User: The target is the excreted virulence factor EspC (Type VII ESX diderm) from Saccharopolyspora.

Target sequence: MRMQPEEIRSGGTKIGHAGEDCEKVHQTLKSGLDAEGQCWGNDEAGQEFAKSYVQAAKDVEEGIKKIAKALGDIKTNLHQTADDTEARDAKSAEDLANVPK

Starting minibinder: SAALEKLAAELEEQQKTLEIIEEIAEGSPNGSRQVEIIEEQIDKVITILEELVDAIIKEEKDESGEPLKALIKRMRKKLIEKRL

Predicted structure:
């Protein structure tokens, strides 16, 4: 089944909105962790927690940002596909109109 | 479908990192509020992606999204079990 350009574009727009929502999640996570700060203390138990936690928390934050960017990239690709499909459809219609029958 | 594969790879890395954070939280009560915040935001991302992947698979009948859907289901199940 071949999708129409407007269906492809609509899907891309929905994906773009999901990407924006994921970026808001990224911002909320960053703000939330900044507000909590370094709640683990300076004792031995807190230092042990920090050794593993700080890098893991940063990895989560960056991963959410990467997910948001990947969704934006998918939107861009789908909008490009819709443009290409419109160009092909316009070309086909022009060719049919010009073919002597 | 290359873009969907990249998205699945990024989500898989998130799953691995979430497992590390859960192990850290299991071994230490320190930072439990920060771990809770992280899990809450990941749950939101999983919800966003699940709705999107379901829509994509239905509209395009594209099997390239099935690995991503399976991964999303595993992460959601894991997060629900932890909250219980």
């Amino acid at each position: 089944m071949r999708m129409q350009p407007e269906e492809i574009r609509s899907g891309g727009t929905k994906i773009g909105h999901a990407g924006e929502d994921c970026e808001k999640v990224h911002q909320t996570l960053k703000s939330g962790l900044d507000a909590e700060g370094q709640c683990w203390g300076n004792d031995e138990a807190g230092q042990e927690f920090a050794k593993s936690y700080v890098q893991a928390a940063k990895d989560v934050e960056e991963g959410i940002k990467k997910i948001a960017k990947a969704l934006g990239d998918i939107k861009t690709n789908l909008h490009q596909t819709a443009d290409d499909t419109e160009a092909r459809d316009a070309k086909s219609a022009e060719d049919l109109a010009n073919v002597p029958k | 479908s290359a873009a969907l594969e990249k998205l699945a790879a990024e989500l898989e890395e998130q799953q691995k990192t979430l497992e590390i954070i859960e192990e850290i939280a299991e071994g230490s009560p320190n930072g439990s509020r920060q771990v809770e915040i992280i899990e809450e935001q990941i749950d939101k991302v999983i919800t966003i992606l699940e709705e999107l992947v379901d829509a994509i698979i239905k509209e395009e009948k594209d099997e390239s999204g099935e690995p991503l859907k399976a991964l999303i289901k595993r992460m959601r199940k894991k997060l629900i079990e932890k909250r219980l």

Reply: All structures and outcomes here are computed, and none has been tested experimentally.

User: In the first trial, binder loop residues N30 and E60 touch target W40/F49 and M3, respectively, while helix 2's Q34 and I38 meet target L33 and Y53. If I introduce N30W+Q34F+I38K+E60F, does binding go down?

Reply: Yes, predicted binding drops sharply, and no reliable pose emerges. Burying lysine among hydrophobic residues may be costly, but no mutation is isolated.

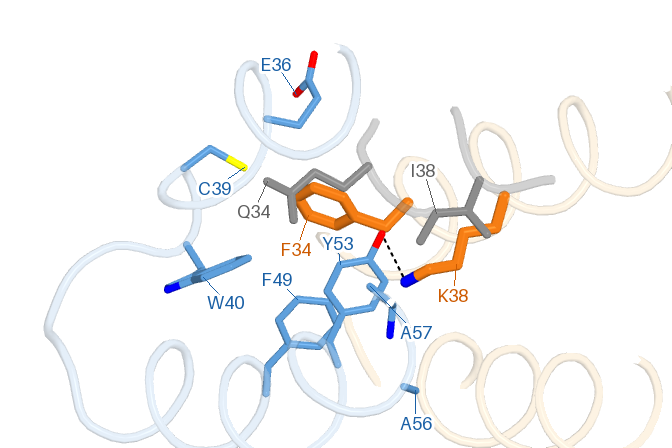
Q34F and I38K near target W40, F49 and Y53, with old side chains gray, new ones orange and target residues blue. Throughout, dashed lines are the polar contacts of just the one model drawn; a bond that most other predictions lack is treated as absent in the text.

User: Helix 1's L7 touches target I67, loop residue S28 grazes target F49, and helix 2's Q41 meets target V25, T28 and L29. How would binding shift with L7Q+S28W+I38F+Q41N?

Reply: It would likely weaken. F38 adds target L29 and W28 rests against F49, but Q7 trades I67 for L71 and N41 loses T28. Polar glutamine may suit that greasy patch poorly.

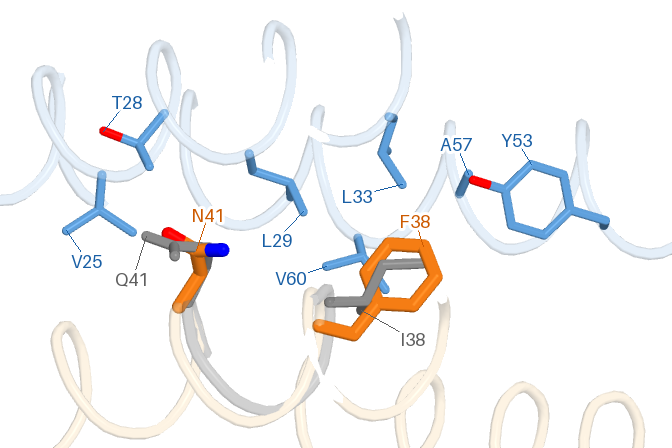
I38F and Q41N near target V25, T28, L29 and Y53.

User: A3, early in helix 1, touches target I74. Does A3H make a better or worse binder?

Reply: A far better one, by prediction, and it becomes the current lead. Histidine keeps target I74 and reaches D73 and N77, probably because its larger, polar ring suits this mixed surface.

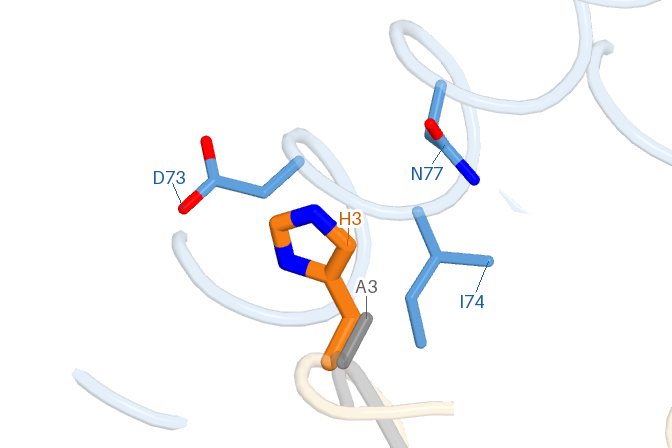
A3H beside target D73, I74 and N77.

User: L7 now touches target I67, A70 and L71, and nearby L11 grazes I67. On helix 2, R33 salt-bridges target E36, and L52 meets target K14, I15 and A18. Is binding impaired by L7K+L11V+R33F+L52F?

Reply: Yes, severely in the prediction, with no trustworthy pose. Removing the salt bridge and putting charge on a hydrophobic patch are both plausible causes.

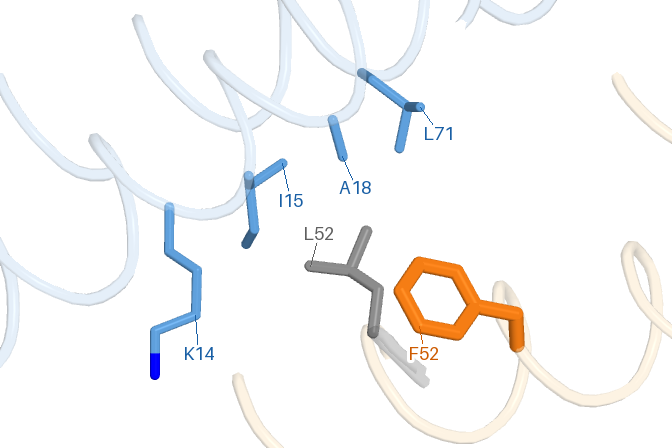
L52F, laid onto the earlier design's pose, near target K14, I15 and A18.

User: Q41 lies against target V25, T28 and L29. How does Q41E compare with the current lead in affinity?

Reply: It falls far short in predicted affinity. Glutamate keeps the same neighbors, while binder L52 loses target A18. The contacts don't explain so large a drop.

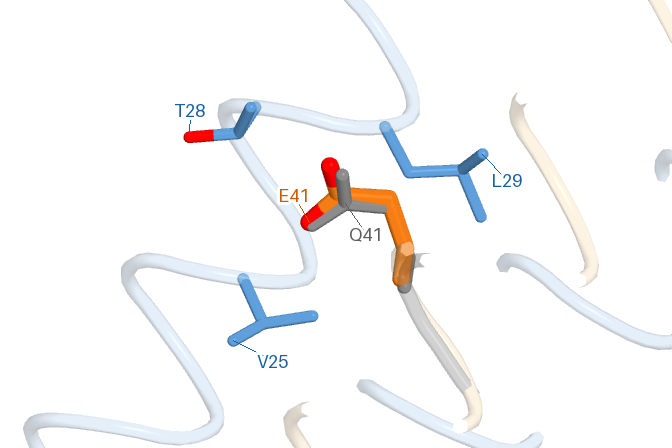
Q41E beside target V25, T28 and L29.

User: Helix 1's E10 touches target K66, and N30 and Q34 hydrogen-bond to the target backbone at A45 and G37, respectively. If I introduce E10N+N30G+Q34I+L52V, does binding go down?

Reply: Yes, predicted binding falls steeply. N10 moves to target I67, I34 meets C39, W40 and Y53, and V52 loses K14 and A18. Both backbone bonds vanish, and the smaller G30 and V52 may leave gaps.

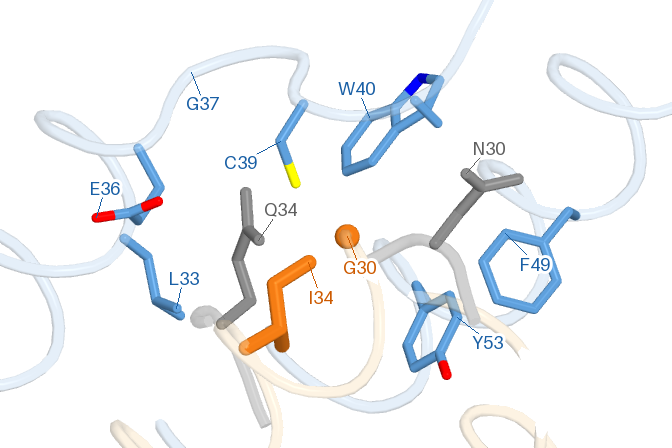
Q34I and N30G near target G37, C39, W40 and F49.

User: Helix 1's L4 grazes target I74, and I38 contacts target L33, Y53, A57 and V60. With E10 and Q34 as before, how would binding shift with L4V+E10N+Q34I+I38H?

Reply: It would probably strengthen, making this the current lead. V4 settles against target I74, N10 keeps K66, and I34 meets C39, F49 and Y53. H38 adds L29 and hydrogen-bonds to Y53, so its ring may supply both packing and a polar partner, though the credit cannot be divided.

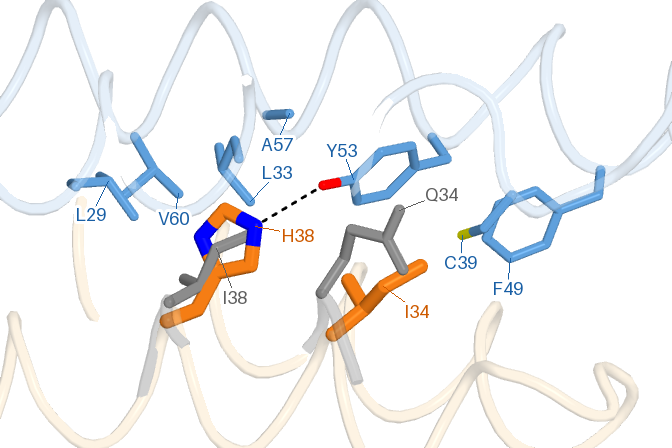
I38H and Q34I near target L29, F49 and Y53.

User: L7 and H38 sit as described, while helix 1's Q14 and loop residue N30 hydrogen-bond to the target backbone at V60 and C39, respectively. Does L7M+Q14I+N30W+H38Y make a better or worse binder?

Reply: Neither; predicted binding stays comparable, and the current lead stands. M7 keeps leucine's partners and Y38 still bonds to target Y53. I14 adds target I64 and W30 adds W40 and F49, perhaps offsetting the lost backbone bonds.

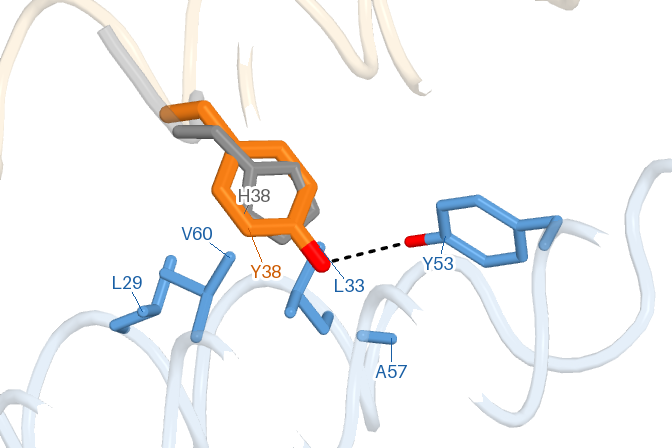
H38Y near target L29, L33 and Y53.

User: Loop residue S28 rests against target F49. Is binding impaired by S28H?

Reply: Yes, the prediction is weaker. Histidine adds target W40 and bonds to its backbone, but contacts with target I74, I64 and I15 are lost elsewhere. In this design, the local gain may unsettle the helices.

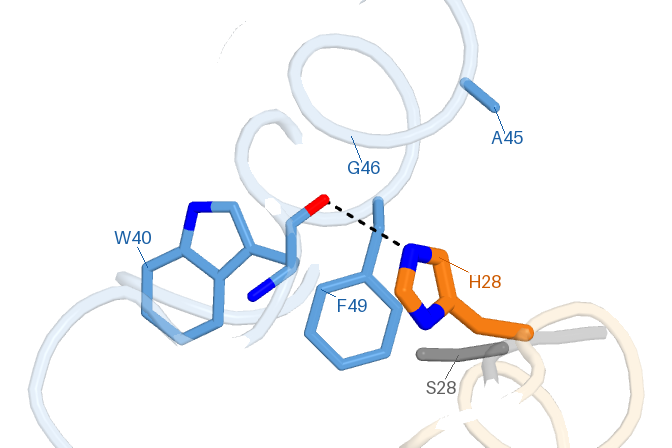
S28H beside target W40 and F49.

User: Helix 1's A8 has no consistent target contact. How does A8V compare with the current lead?

Reply: Its predicted affinity is far lower. Valine makes no steady contact either, yet binder V4, L7 and N10 lose target I74, L71 and K66, respectively. Its branched side chain may disturb the helix.

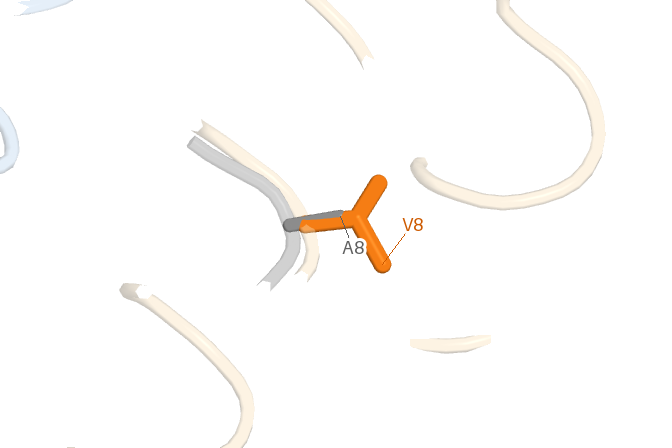
A8V, with no target residue close enough to draw.

User: Helix 1's T17 touches target A56 and V60, I34 and L52 sit as described, and loop residue K61 has no steady partner. If I introduce T17D+I34F+L52Q+K61W, does binding go down?

Reply: No, predicted binding holds steady, and the current lead stays. F34 adds target E36 and W40, possibly balancing D17's like charge near target D59 and Q52's loss of K14 and I15. W61 only brushes target M1 and M3.

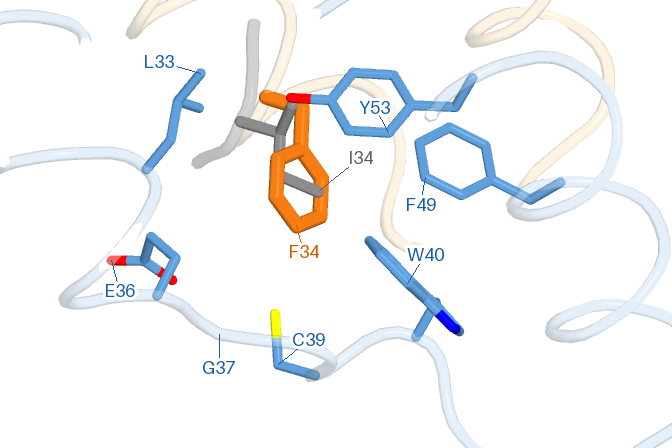
I34F near target E36, W40, F49 and Y53.

User: L7 and R33 keep their partners. On helix 2, I37 touches target L33 and E36, and A55 grazes target K14. How would binding shift with L7V+R33H+I37R+A55Y?

Reply: It would likely weaken. R37 takes over the salt bridge to target E36, H33 hydrogen-bonds there, and Y55 reaches G11 and I15. But V7 loses target I67 and A70, and R37 loses L33, so poorer hydrophobic packing may outweigh the gains.

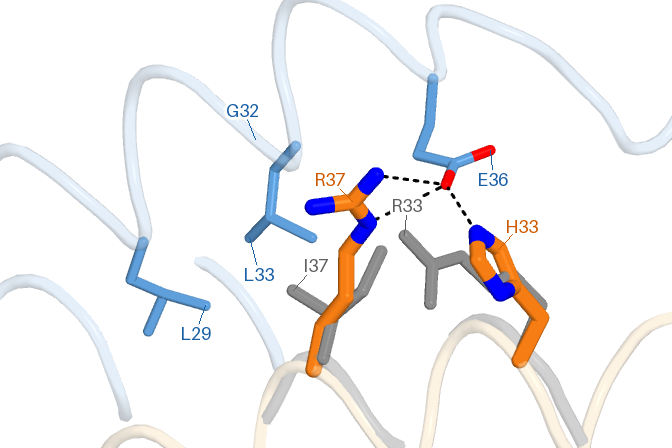
I37R and R33H near target G32, L33 and E36.

User: Q14 touches target V60 and G63, S28 and Q41 sit as before, and helix 2's E59 meets target M3, G11 and L78. Does Q14V+S28H+Q41E+E59L make a better or worse binder?

Reply: A better one, by prediction, and it becomes the current lead. V14 keeps only target G63, H28 bonds to W40's backbone, and E41 and L59 retain their predecessors' neighbors. Leucine plausibly suits that nonpolar patch better than glutamate. S28H and Q41E each lost alone, so context apparently matters.

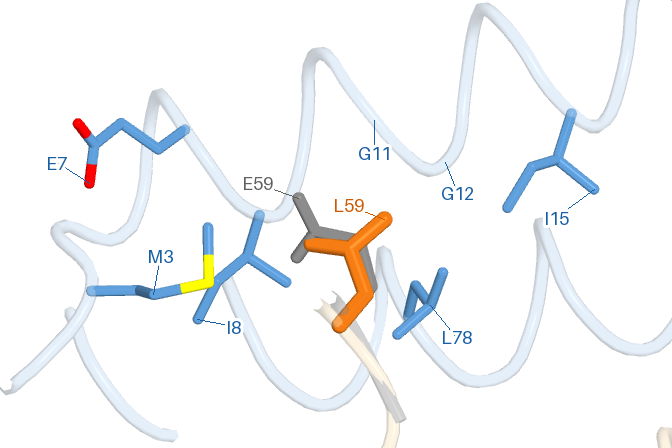
E59L near target M3, G11 and L78.

User: V4 touches target I74. Later in helix 1, I24 meets target F49, S52 and Y53, and A25 grazes F49. Helix 2's V45 contacts target V25, I64 and I67. Is binding impaired by V4I+I24A+A25Y+V45L?

Reply: Yes, it is predicted to suffer. I4 loses steady contact, A24 keeps only target F49, Y25 still just skims it, and L45 trades V25 for C22. Shrinking I24 may leave target Y53 less covered.

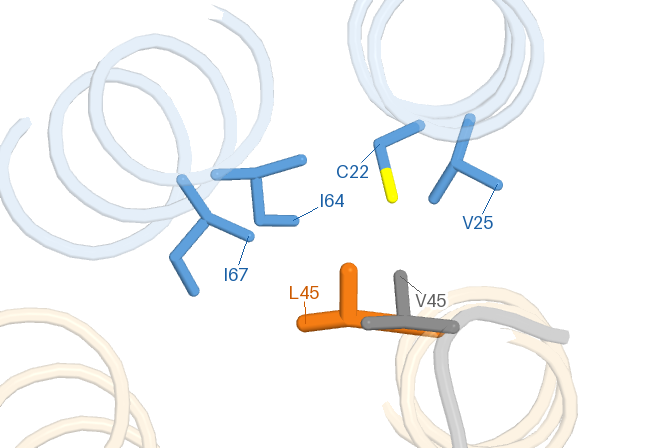
V45L near target C22, V25, I64 and I67.

User: H28 and I34 both touch target W40 and F49, while L7 and L59 keep their hydrophobic patches. How does L7F+H28M+I34Q+L59Q compare with the current lead?

Reply: It falls far short in predicted affinity, without a dependable pose. Methionine cannot make histidine's side-chain hydrogen bond, and the glutamines reduce hydrophobic packing, but the cause remains uncertain.

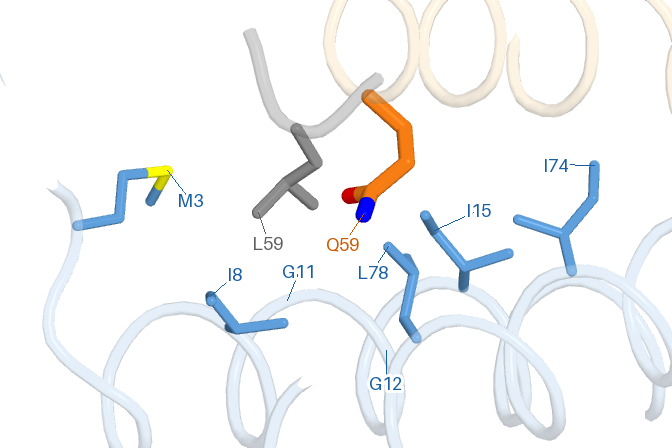
L59Q, laid onto the earlier design's pose, near target M3, G11 and L78.

User: L7 lies against target I67, A70 and L71. If I introduce L7I, does binding go down?

Reply: Yes, predicted binding plunges. Isoleucine contacts target N77 and L78 instead, and binder V4 loses target I74, suggesting a shifted pose. Branching next to the backbone may fit poorly here.

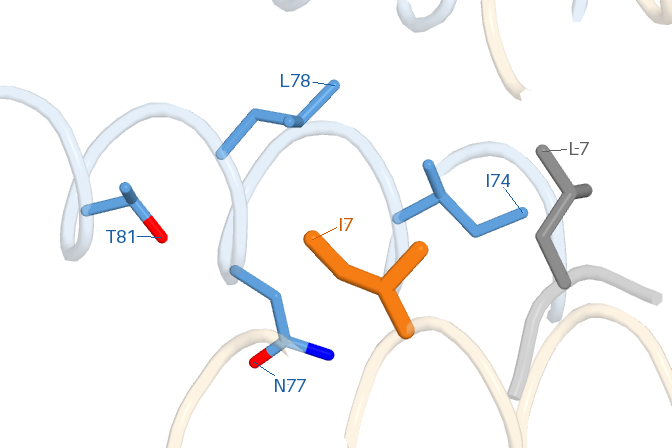
L7I near target I74, N77 and L78, with the old binder laid onto the new pose.

User: Which design is best overall, and what does this target want?

Reply: The best carries A3H+L4V+E10N+Q14V+S28H+Q34I+I38H+Q41E+E59L. It has a confidently modelled interface and is predicted to bind far better than the start.

Final sequence: SAHVEKLAANLEEVQKTLEIIEEIAEGHPNGSRIVEIHEEEIDKVITILEELVDAIIKLEKDESGEPLKALIKRMRKKLIEKRL

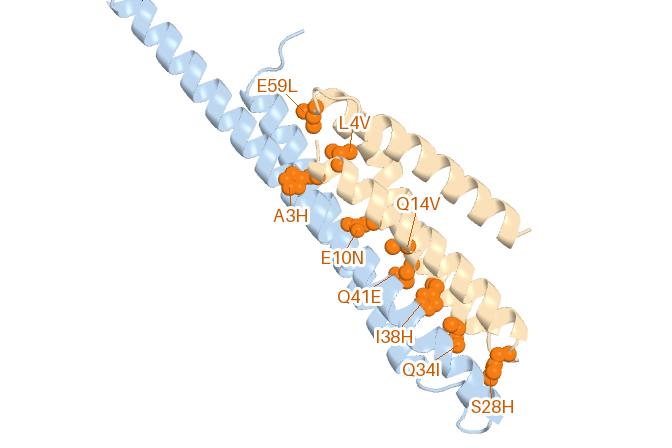
The final complex, with target pale blue, binder pale orange and side chains that differ from the start as orange spheres.

The predictions favor two helices laying hydrophobic side chains along the target. Binder L7, L11 and V45 cover the target's I64, I67 and L71 patch; I24 and I34 cover F49 and Y53; and L52, I56 and L59 cover I15, M3 and L78.

Polar groups are favored where they find partners: binder H3 by target D73 and I74, H38 bonding to Y53, R33 pairing with E36, and, depending on context, H28 bonding to W40's backbone. Only H3's benefit is shown in isolation.

At binder position 7, leucine is favored and methionine appears tolerable. The predictions argue against isoleucine there, valine at position 8, and introducing S28H or Q41E alone. Less certainly, they discourage lysine at 7 or 38 and shrinking I24.